# Greasy Patches Among Charges: Designing a Minibinder Against an ArsR-Type Domain

The target is an HTH arsR-type domain-containing protein from Enterobacterales, a member of a family best known for DNA-binding repressors. Its binding site poses a mixed chemical problem. Greasy side chains lie close to lysines, an arginine and polar amides, so a binder must bury oil without stranding charge. The binder here is an 88-residue helical minibinder. Structures and outcomes alike are computed, read from how a structure prediction model judges each interface, and nothing has been measured.

Target sequence: MHDLSDEFQRANEAQFFLKSISNPSRLLILCALMKTPGLSNSEIATLCGLSVSSTSQYLVKMIDIGILERKKTGKEAHYSIKDERVIEVLTILKKIF

Starting binder sequence: SKELAKEAVKAFEKVIEEGLSKEEFLVELLLLVAKFGDDDFDGDDDFDPNSEFSQVLNLSLIFMMFYFDGKREKAEYIKKKLEEIANQ

Backbone model:
């Protein structure tokens, strides 16, 4: 097989993306945010059946890797999906289920 | 990883036989990662670029790149490599 280094680099980036959003709790959070952008941590935790601390850990990581963005308006931070590729994938996922 | 490879081959066959789009194939891969993946992936963690799971996923993504670019001989080569893993 010839040099596949470009394909491997792009595959690694795609793999990183898939792994970043494949965790079931992350997927629940992302689905909630696709339906209702701008939820706070506590609203997300309630909707997804997660503790506030677990929700915070998932949110921090997803912001760090560029999936989500955070805005503080007033006393609480509010979250929305930043990476449009997530919307594309989740739209198809919802059509299947 | 043998079971993951078998499921990836099934996804390849759906692409070929049922005409899945590239995005539909990515969703199939996402579901496989959710089913077989490690719960503690944190991006920058030291993970597993060489694990059998990562190699199967990379082969699946490279199949997608070749297949949807019309490079069918290369895509078939990748599919055969994954079938070898699935049948070990």
């Amino acid at each position: 097989m010839h040099d596949l280094s470009d394909e491997f680099q792009r595959a690694n980036e795609a793999q990183f993306f898939l792994k970043s959003i494949s965790n079931p709790s992350r997927l629940l959070i992302l689905c909630a945010l696709m339906k209702t952008p701008g939820l706070s941590n506590s609203e997300i935790a309630t909707l997804c059946g997660l503790s506030v601390s677990s929700t915070s850990q998932y949110l921090v990581k997803m912001i760090d890797i560029g999936i989500l963005e955070r805005k503080k308006t007033g006393k609480e931070a509010h979250y929305s999906i930043k990476d449009e590729r997530v919307i594309e994938v989740l739209t198809i996922l919802k059509k299947i289920f | 990883s043998k079971e993951l490879a078998k499921e990836a081959v099934k996804a390849f066959e759906k692409v070929i036989e049922e005409g899945l789009s590239k995005e539909e194939f990515l969703v199939e891969l996402l579901l496989l990662v959710a089913k077989f993946g490690d719960d503690d992936f944190d991006g920058d963690d030291d993970f597993d670029p060489n694990s059998e799971f990562s190699q199967v996923l990379n082969l699946s993504l490279i199949f997608m790149m070749f297949y949807f670019d019309g490079k069918r001989e290369k895509a078939e080569y990748i599919k055969k490599k994954l079938e070898e893993i699935a049948n070990q």

In the starting model, binder helix 2 lies along target residues L18, S22, I92 and L93. Binder helix 3 covers F8, A11 and Q15, and the loop between these helices reaches F16, K19, R26 and K61. Each mutant below is compared with the parent, the best design so far.

## Helix 2, the loop and helix 3

Predicted binding with L to K at position 26, D to T at position 44 and S to T at position 54 worsens, so the parent stays. In the parent, L26 (helix 2) grazes target L18, D44 (loop) grazes F16, and S54 (helix 3) hydrogen-bonds to Q15 and K19. The mutant has no reliably placed interface to compare. Lysine's charge near greasy L18 may contribute.

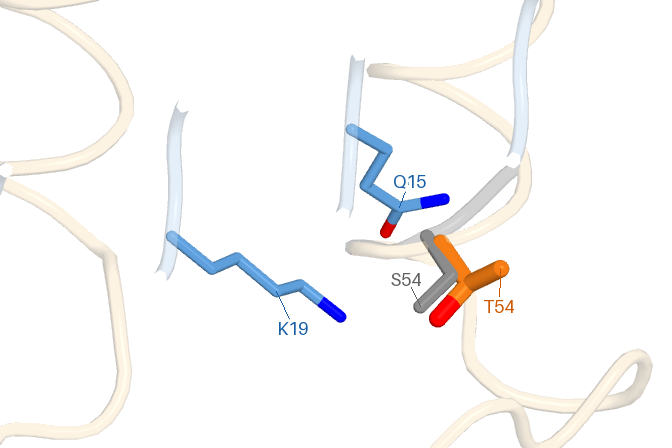
S to T at position 54 of the binder, with the old side chain in gray, the new one in orange and target residues Q15 and K19 in blue. In every panel, a dashed line is a polar contact in that particular model; the description keeps to bonds found in a majority of the models.

Bottom line on E to D at position 23, L to M at position 31 and V to I at position 33, all in helix 2: improved predicted binding, and a new parent. D23 stays against target I92. M31 still brushes L93 but no longer F97. I33 keeps K19 and S22 and adds L18, perhaps because isoleucine is larger than valine. The three mutations came together, so none earns sole credit.

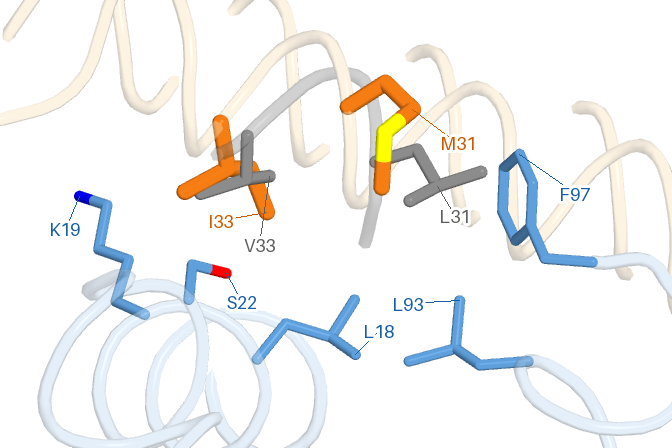
V to I at position 33 and L to M at position 31, near target residues L18, K19, S22, L93 and F97.

One would expect the mutant with F to W at position 47, S to R at position 54 and I to V at position 78 to bind far more weakly than the parent, which is kept. In the parent, F47 (loop) rests against target N12, Q15 and F16, S54 hydrogen-bonds to Q15 and K19, and I78 (helix 4) only skims L4. The mutant's interface is not modelled with confidence. Swapping a small serine for a bulky, charged arginine is one plausible cause.

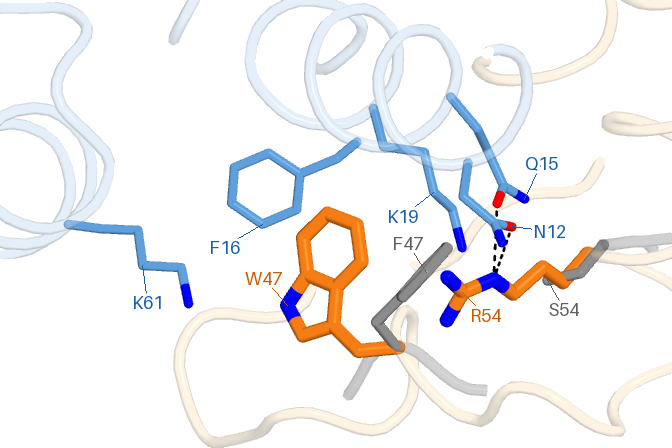
F to W at position 47 and S to R at position 54, near target residues N12, Q15, F16, K19 and K61.

I to F at position 33, F to D at position 41 and Y to M at position 77, against the parent: predicted to be far weaker, and dropped. The parent's I33 touches target L18, K19 and S22. Its F41, in the loop, covers F16, K19 and S20 while its backbone hydrogen-bonds to R26, and Y77 (helix 4) meets M1. No dependable mutant pose shows what replaces these contacts, but aspartate cannot supply the greasy surface of F41's ring.

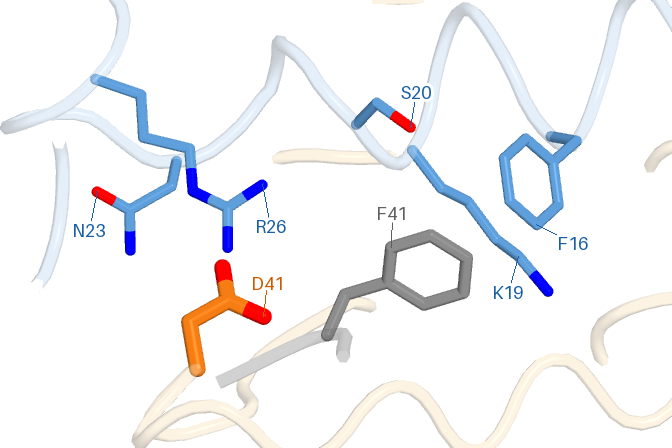
F to D at position 41, with the mutant laid onto the earlier design's pose, near target residues F16, K19, S20, N23 and R26.

## The middle of helix 2 and the face of helix 3

L to F at position 30 and L to I at position 57, and their consequence for complex formation with the target: a predicted gain, carried forward. In helix 2, L30 meets target L18 and L93, while F30 touches both and adds I21, S22 and L27. The larger aromatic side chain probably helps. I57 (helix 3) keeps its predecessor's contact with Q15. Some neighboring contacts disappear, including S54's hydrogen bond to K19.

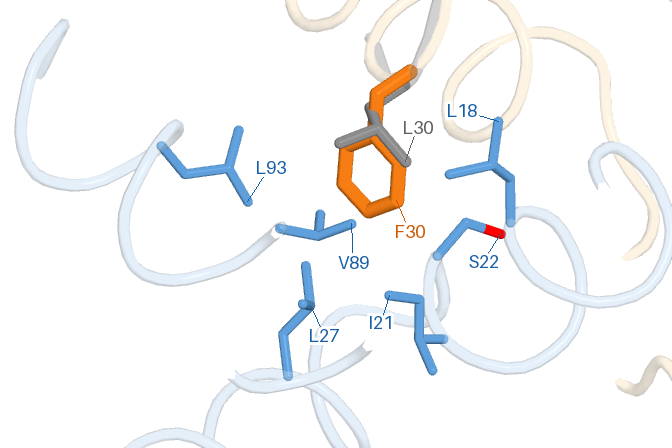
L to F at position 30, near target residues L18, I21, S22, L27, V89 and L93.

The mutant with I to Q at position 57, N to T at position 58 and M to Y at position 65 is worth a look, because it is predicted to impair binding badly; the parent remains. All three helix 3 positions keep their listed partners: Q15 for 57; F8, A11, N12 and Q15 for 58; R10 and A11 for 65. Elsewhere, D42 loses its salt bridge with target K61 and F53 leaves K19. These contacts don't fully explain so large a drop.

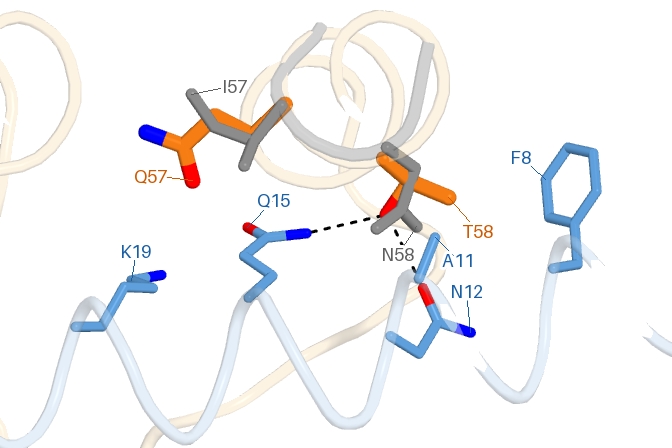
N to T at position 58 and I to Q at position 57, near target residues F8, A11, N12, Q15 and K19.

With I to E at position 33, D to T at position 39 and G to L at position 43, predicted binding worsens sharply, and the mutant is set aside. E33 gains a salt bridge with target K19 but loses L18. T39 (loop) keeps its backbone hydrogen bond to N23, and L43 (loop) newly covers F16, K19 and S20, as F41 gives up F16 and S20. F30 also leaves L18. A charged side chain probably serves poorly beside that leucine, even with a lysine nearby.

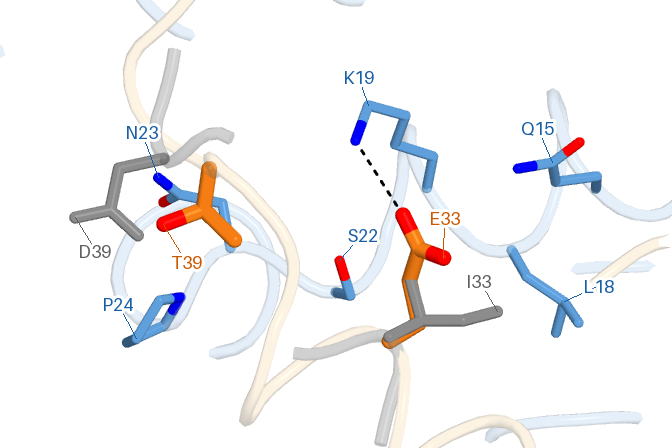
I to E at position 33 and D to T at position 39, near target residues Q15, L18, K19, S22, N23 and P24.

Bottom line on I to M at position 57, L to T at position 59 and L to M at position 61, all in helix 3: much poorer predicted binding, with the parent unchanged. M57 still meets target Q15, and M61 still meets A11, A14 and Q15. T59 loses a marginal contact with F8, and I62 leaves A11. The contacts show too little change to account for the result.

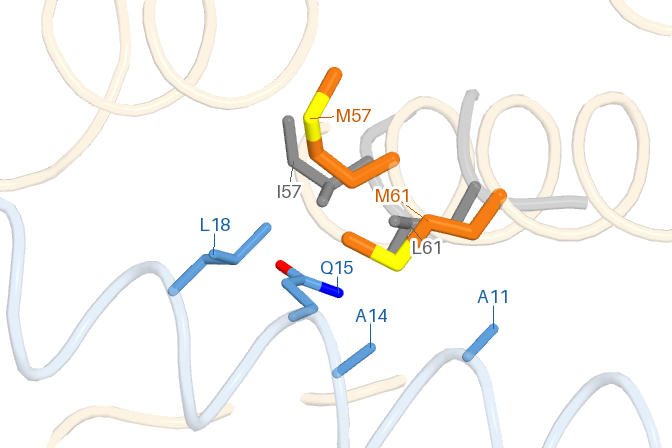
L to M at position 61 and I to M at position 57, near target residues A11, A14, Q15 and L18.

## Both ends of helix 2, and residues off the interface

One would expect the mutant with D to A at position 23 and A to N at position 34 to bind the target far more weakly than the parent, which stands. A23 still touches target I92, and N34 still skims S22, so the contacts leave the drop unexplained. Asparagine's greater size and polarity may suit position 34 poorly.

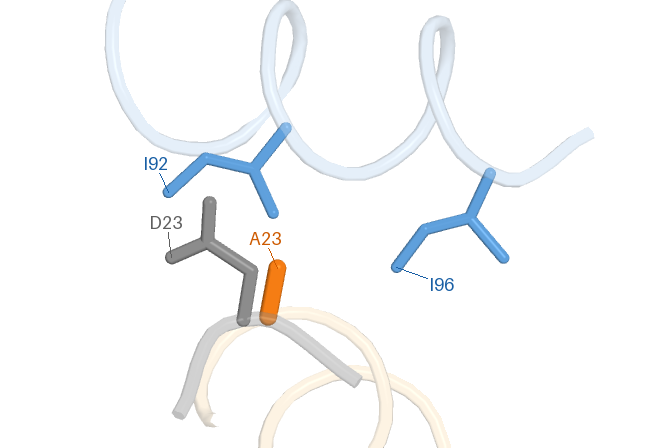
D to A at position 23, near target residues I92 and I96.

E to K at position 13, V to I at position 56 and Q to N at position 88, against the parent: predicted to be about equivalent, and not carried forward. These residues, in helix 1, helix 3 and the C-terminal loop, have no steady target contact before or after, which probably explains the small effect.

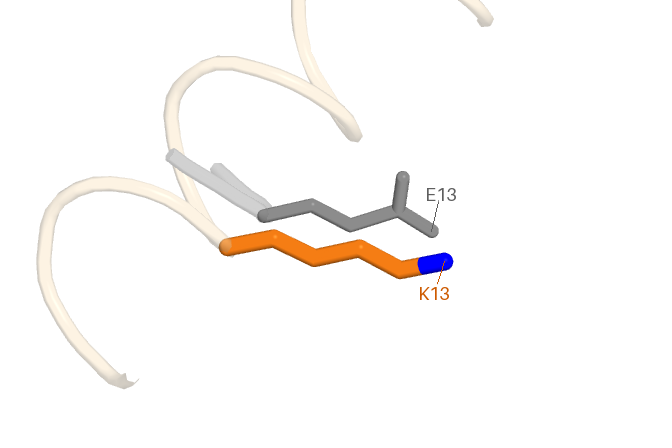
E to K at position 13, with no target residue close enough to be drawn.

## Aromatic, aliphatic and polar contacts

F to Q at position 30, F to I at position 41 and L to I at position 61, and their consequence for complex formation: a large predicted loss, so the parent stays. Q30 trades contacts with target L18, I21, S22, L27 and L93 for one hydrogen bond to L18's backbone. I41 keeps its backbone hydrogen bond to R26 but now lies against Q57 and Y58 of the target. I61 retains A11, A14 and Q15. Replacing F30's greasy ring with a polar amide is a likely contributor.

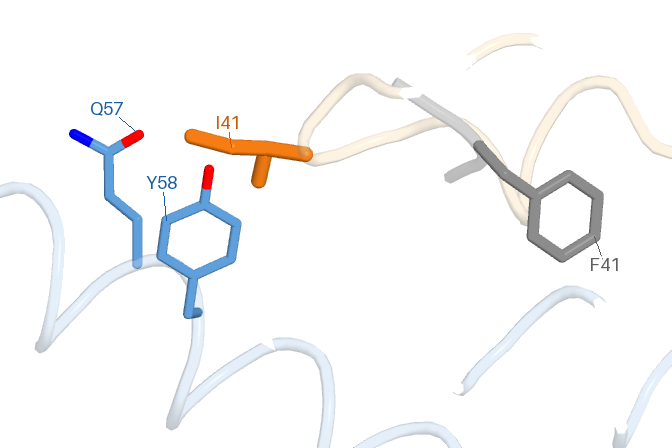
F to I at position 41, with the old binder laid onto the new pose, near target residues Q57 and Y58.

The mutant with V to L at position 27 and L to T at position 61 is worth a look, because it is predicted to impair binding strongly; it goes no further. V27 (helix 2) touches target L93, I96 and F97, but L27 keeps only I96. L61 covers A11, A14 and Q15, but T61 keeps only A11, in line with threonine's smaller, more polar side chain. The two losses cannot be separated.

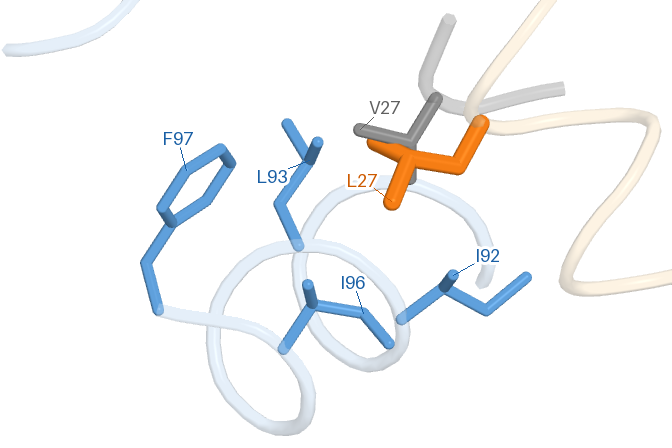
V to L at position 27, near target residues I92, L93, I96 and F97.

With A to Q at position 34, D to E at position 42 and N to Y at position 58, predicted binding worsens greatly, and the parent is retained. Q34 gains a hydrogen bond to the backbone of target S22. E42 (loop) loses D42's salt bridge with K61 and only grazes R26. Y58 still covers F8, A11 and N12 but loses N58's hydrogen bonds to N12 and Q15, perhaps because a bulky ring is a poor stand-in for a compact amide.

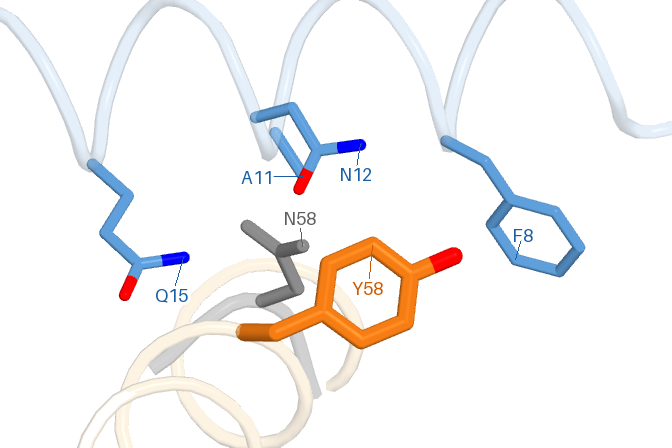
N to Y at position 58, near target residues F8, A11, N12 and Q15.

Bottom line on I to V at position 33, S to T at position 54 and I to L at position 57: far poorer predicted binding, and no new parent. V33 loses target L18 and keeps K19, consistent with its smaller side chain. T54 preserves both the backbone and side-chain hydrogen bonds to Q15, and L57 still touches Q15. F30 also leaves L18, and D42 loses K61.

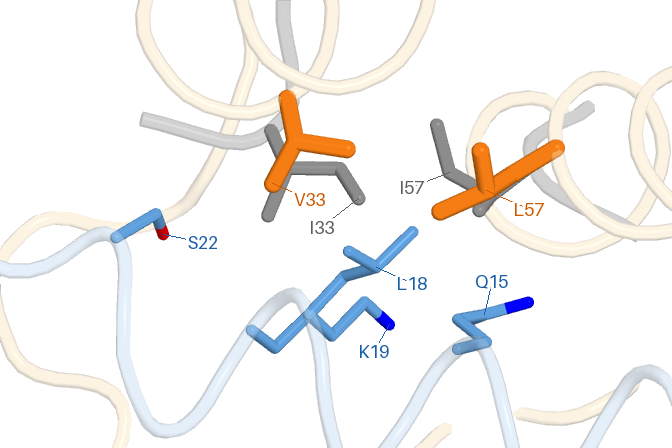
I to V at position 33 and I to L at position 57, near target residues Q15, L18, K19 and S22.

One would expect the mutant with I to M at position 33, F to D at position 47 and N to L at position 58 to bind far more weakly than the parent, which holds its place. The parent has I33 against target L18 and K19, F47 against N12, Q15, F16 and K19, and N58 hydrogen-bonded to N12 and Q15. The mutant's arrangement is too uncertain to read, though leucine cannot replace N58's side-chain hydrogen bonds.

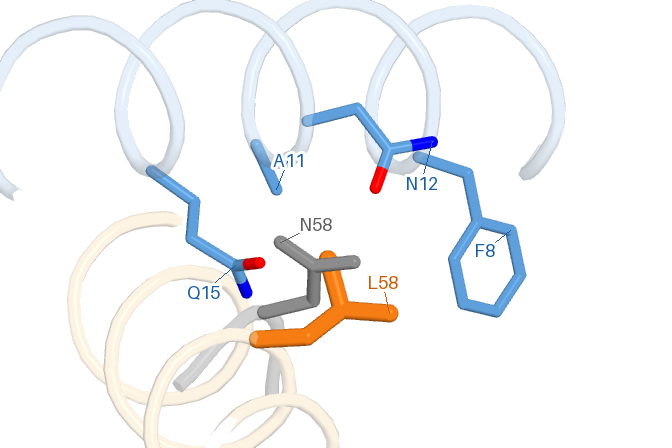
N to L at position 58, near target residues F8, A11, N12 and Q15.

## The top of helix 2 and the loop

L to F at position 26, D to P at position 44 and D to K at position 45, against the parent: predicted to be stronger, and adopted as the new parent. L26 only skims target L18 and I92, whereas F26 rests firmly on both and adds V89, as a larger aromatic side chain plausibly would. P44 now sits against F16. K45 (loop) touches nothing steadily, and D23 gains a salt bridge with K95. The mutations' shares remain unresolved.

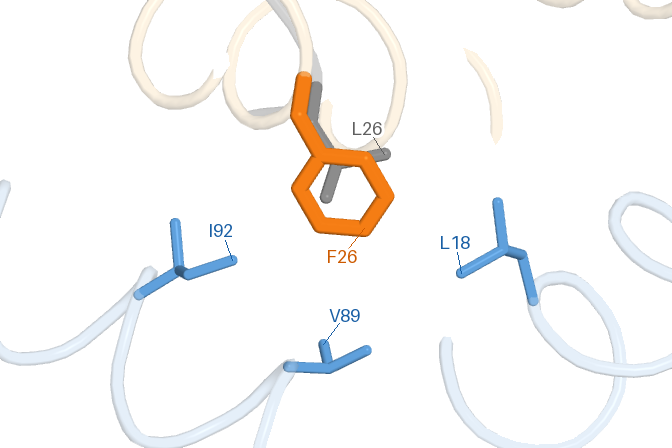
L to F at position 26, near target residues L18, V89 and I92.

E to K at position 24, V to A at position 27 and F to Y at position 47, and their consequence for complex formation: no real predicted difference, so the parent is kept. K24 (helix 2) now rests on target I96. The smaller A27 loses L93 but keeps I96 and F97. Y47 gains a hydrogen bond to N12 and keeps Q15 and F16, though not K19. D23 loses its salt bridge with K95 while D42 gains one with R26, so gains may offset losses.

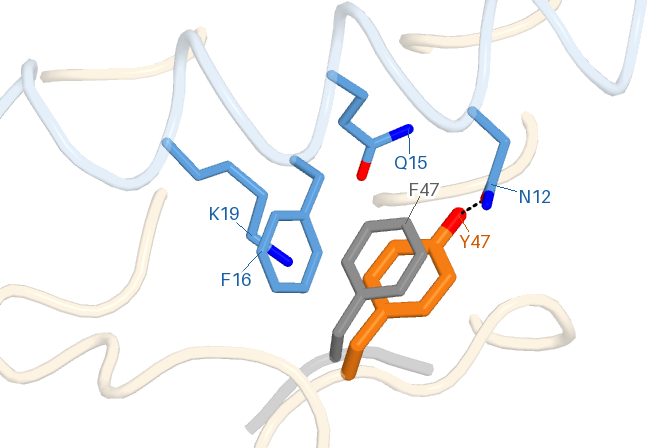
F to Y at position 47, in the mutant that also changes positions 24 and 27, near target residues N12, Q15, F16 and K19.

The mutant with F to Y at position 47 and S to G at position 60 is worth a look, because it is predicted to leave binding essentially unmoved; again the parent stays. Y47 hydrogen-bonds to target N12 and still touches N12 and Q15, but gives up F16 and K19. The new polar contact may compensate. Position 60 (helix 3) has no steady target contact either way.

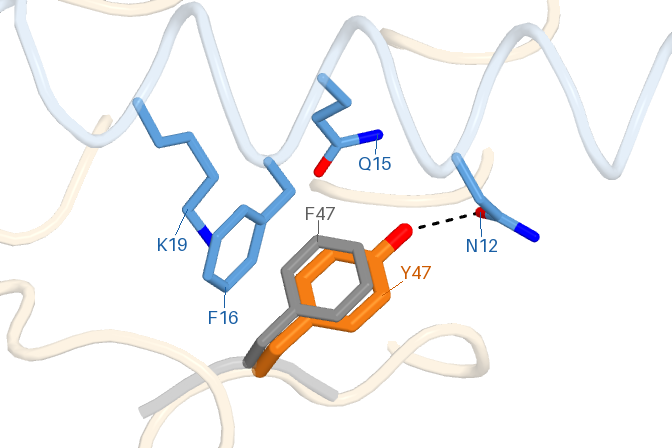
F to Y at position 47, in the mutant that also changes position 60, near target residues N12, Q15, F16 and K19.

With F to N at position 30, F to R at position 41 and M to S at position 65, predicted binding worsens drastically, and the mutant is rejected. The parent's F30 spans target L18, I21, S22, L27 and L93, F41 covers F16, K19 and S20, and M65 (helix 3) meets E7. The mutant offers no trustworthy pose, but three polar side chains replacing greasy ones probably cost much of that contact.

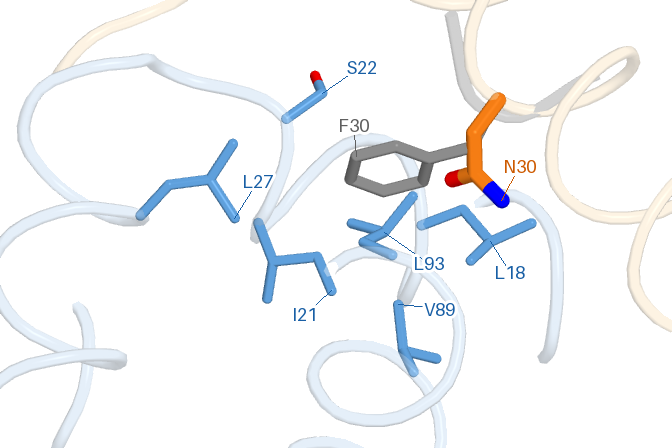
F to N at position 30, near target residues L18, I21, S22, L27, V89 and L93.

## The final design

The overall best is the mutant that brought in F26, P44 and K45, on top of D23, F30, M31, I33 and I57. It is predicted to bind far better than the starting design, with a confidently modelled interface.

Final binder sequence: SKELAKEAVKAFEKVIEEGLSKDEFFVELFMLIAKFGDDDFDGPKDFDPNSEFSQVINLSLIFMMFYFDGKREKAEYIKKKLEEIANQ

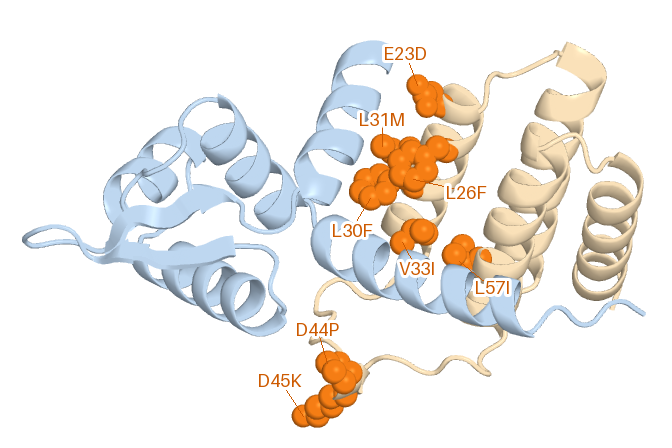
The whole final complex, with the target in pale blue, the binder in pale orange and the side chains that differ from the start as orange spheres.

## What this target wants from a binder

The predictions favor a greasy helix 2. Phenylalanine at positions 26 and 30 covers target L18 and its neighbors, and isoleucine at 33 adds to that surface. Lysine at 26, polar residues at 30, and V, F, E or M at 33 all appear in losing mutants. Position 27 favors a small aliphatic residue, and alanine seems tolerable.

In the loop, position 41 favors phenylalanine against F16, K19 and S20. Position 47 accepts phenylalanine or tyrosine, while aspartate there came with a large loss. D42 suits the basic residues K61 and R26.

On helix 3, the safest choices are S54 and N58 for hydrogen bonds to the target's polar residues, with I57, L61 and M65 alongside. Their substitutes all fell in losing sets, sometimes with contacts intact, so the reasons remain open.

What to avoid is charge or polarity in place of the greasy side chains facing L18 and F16, and larger polar residues at A34. Nearly every mutant combined several mutations, so these are leanings to test one at a time, not settled rules.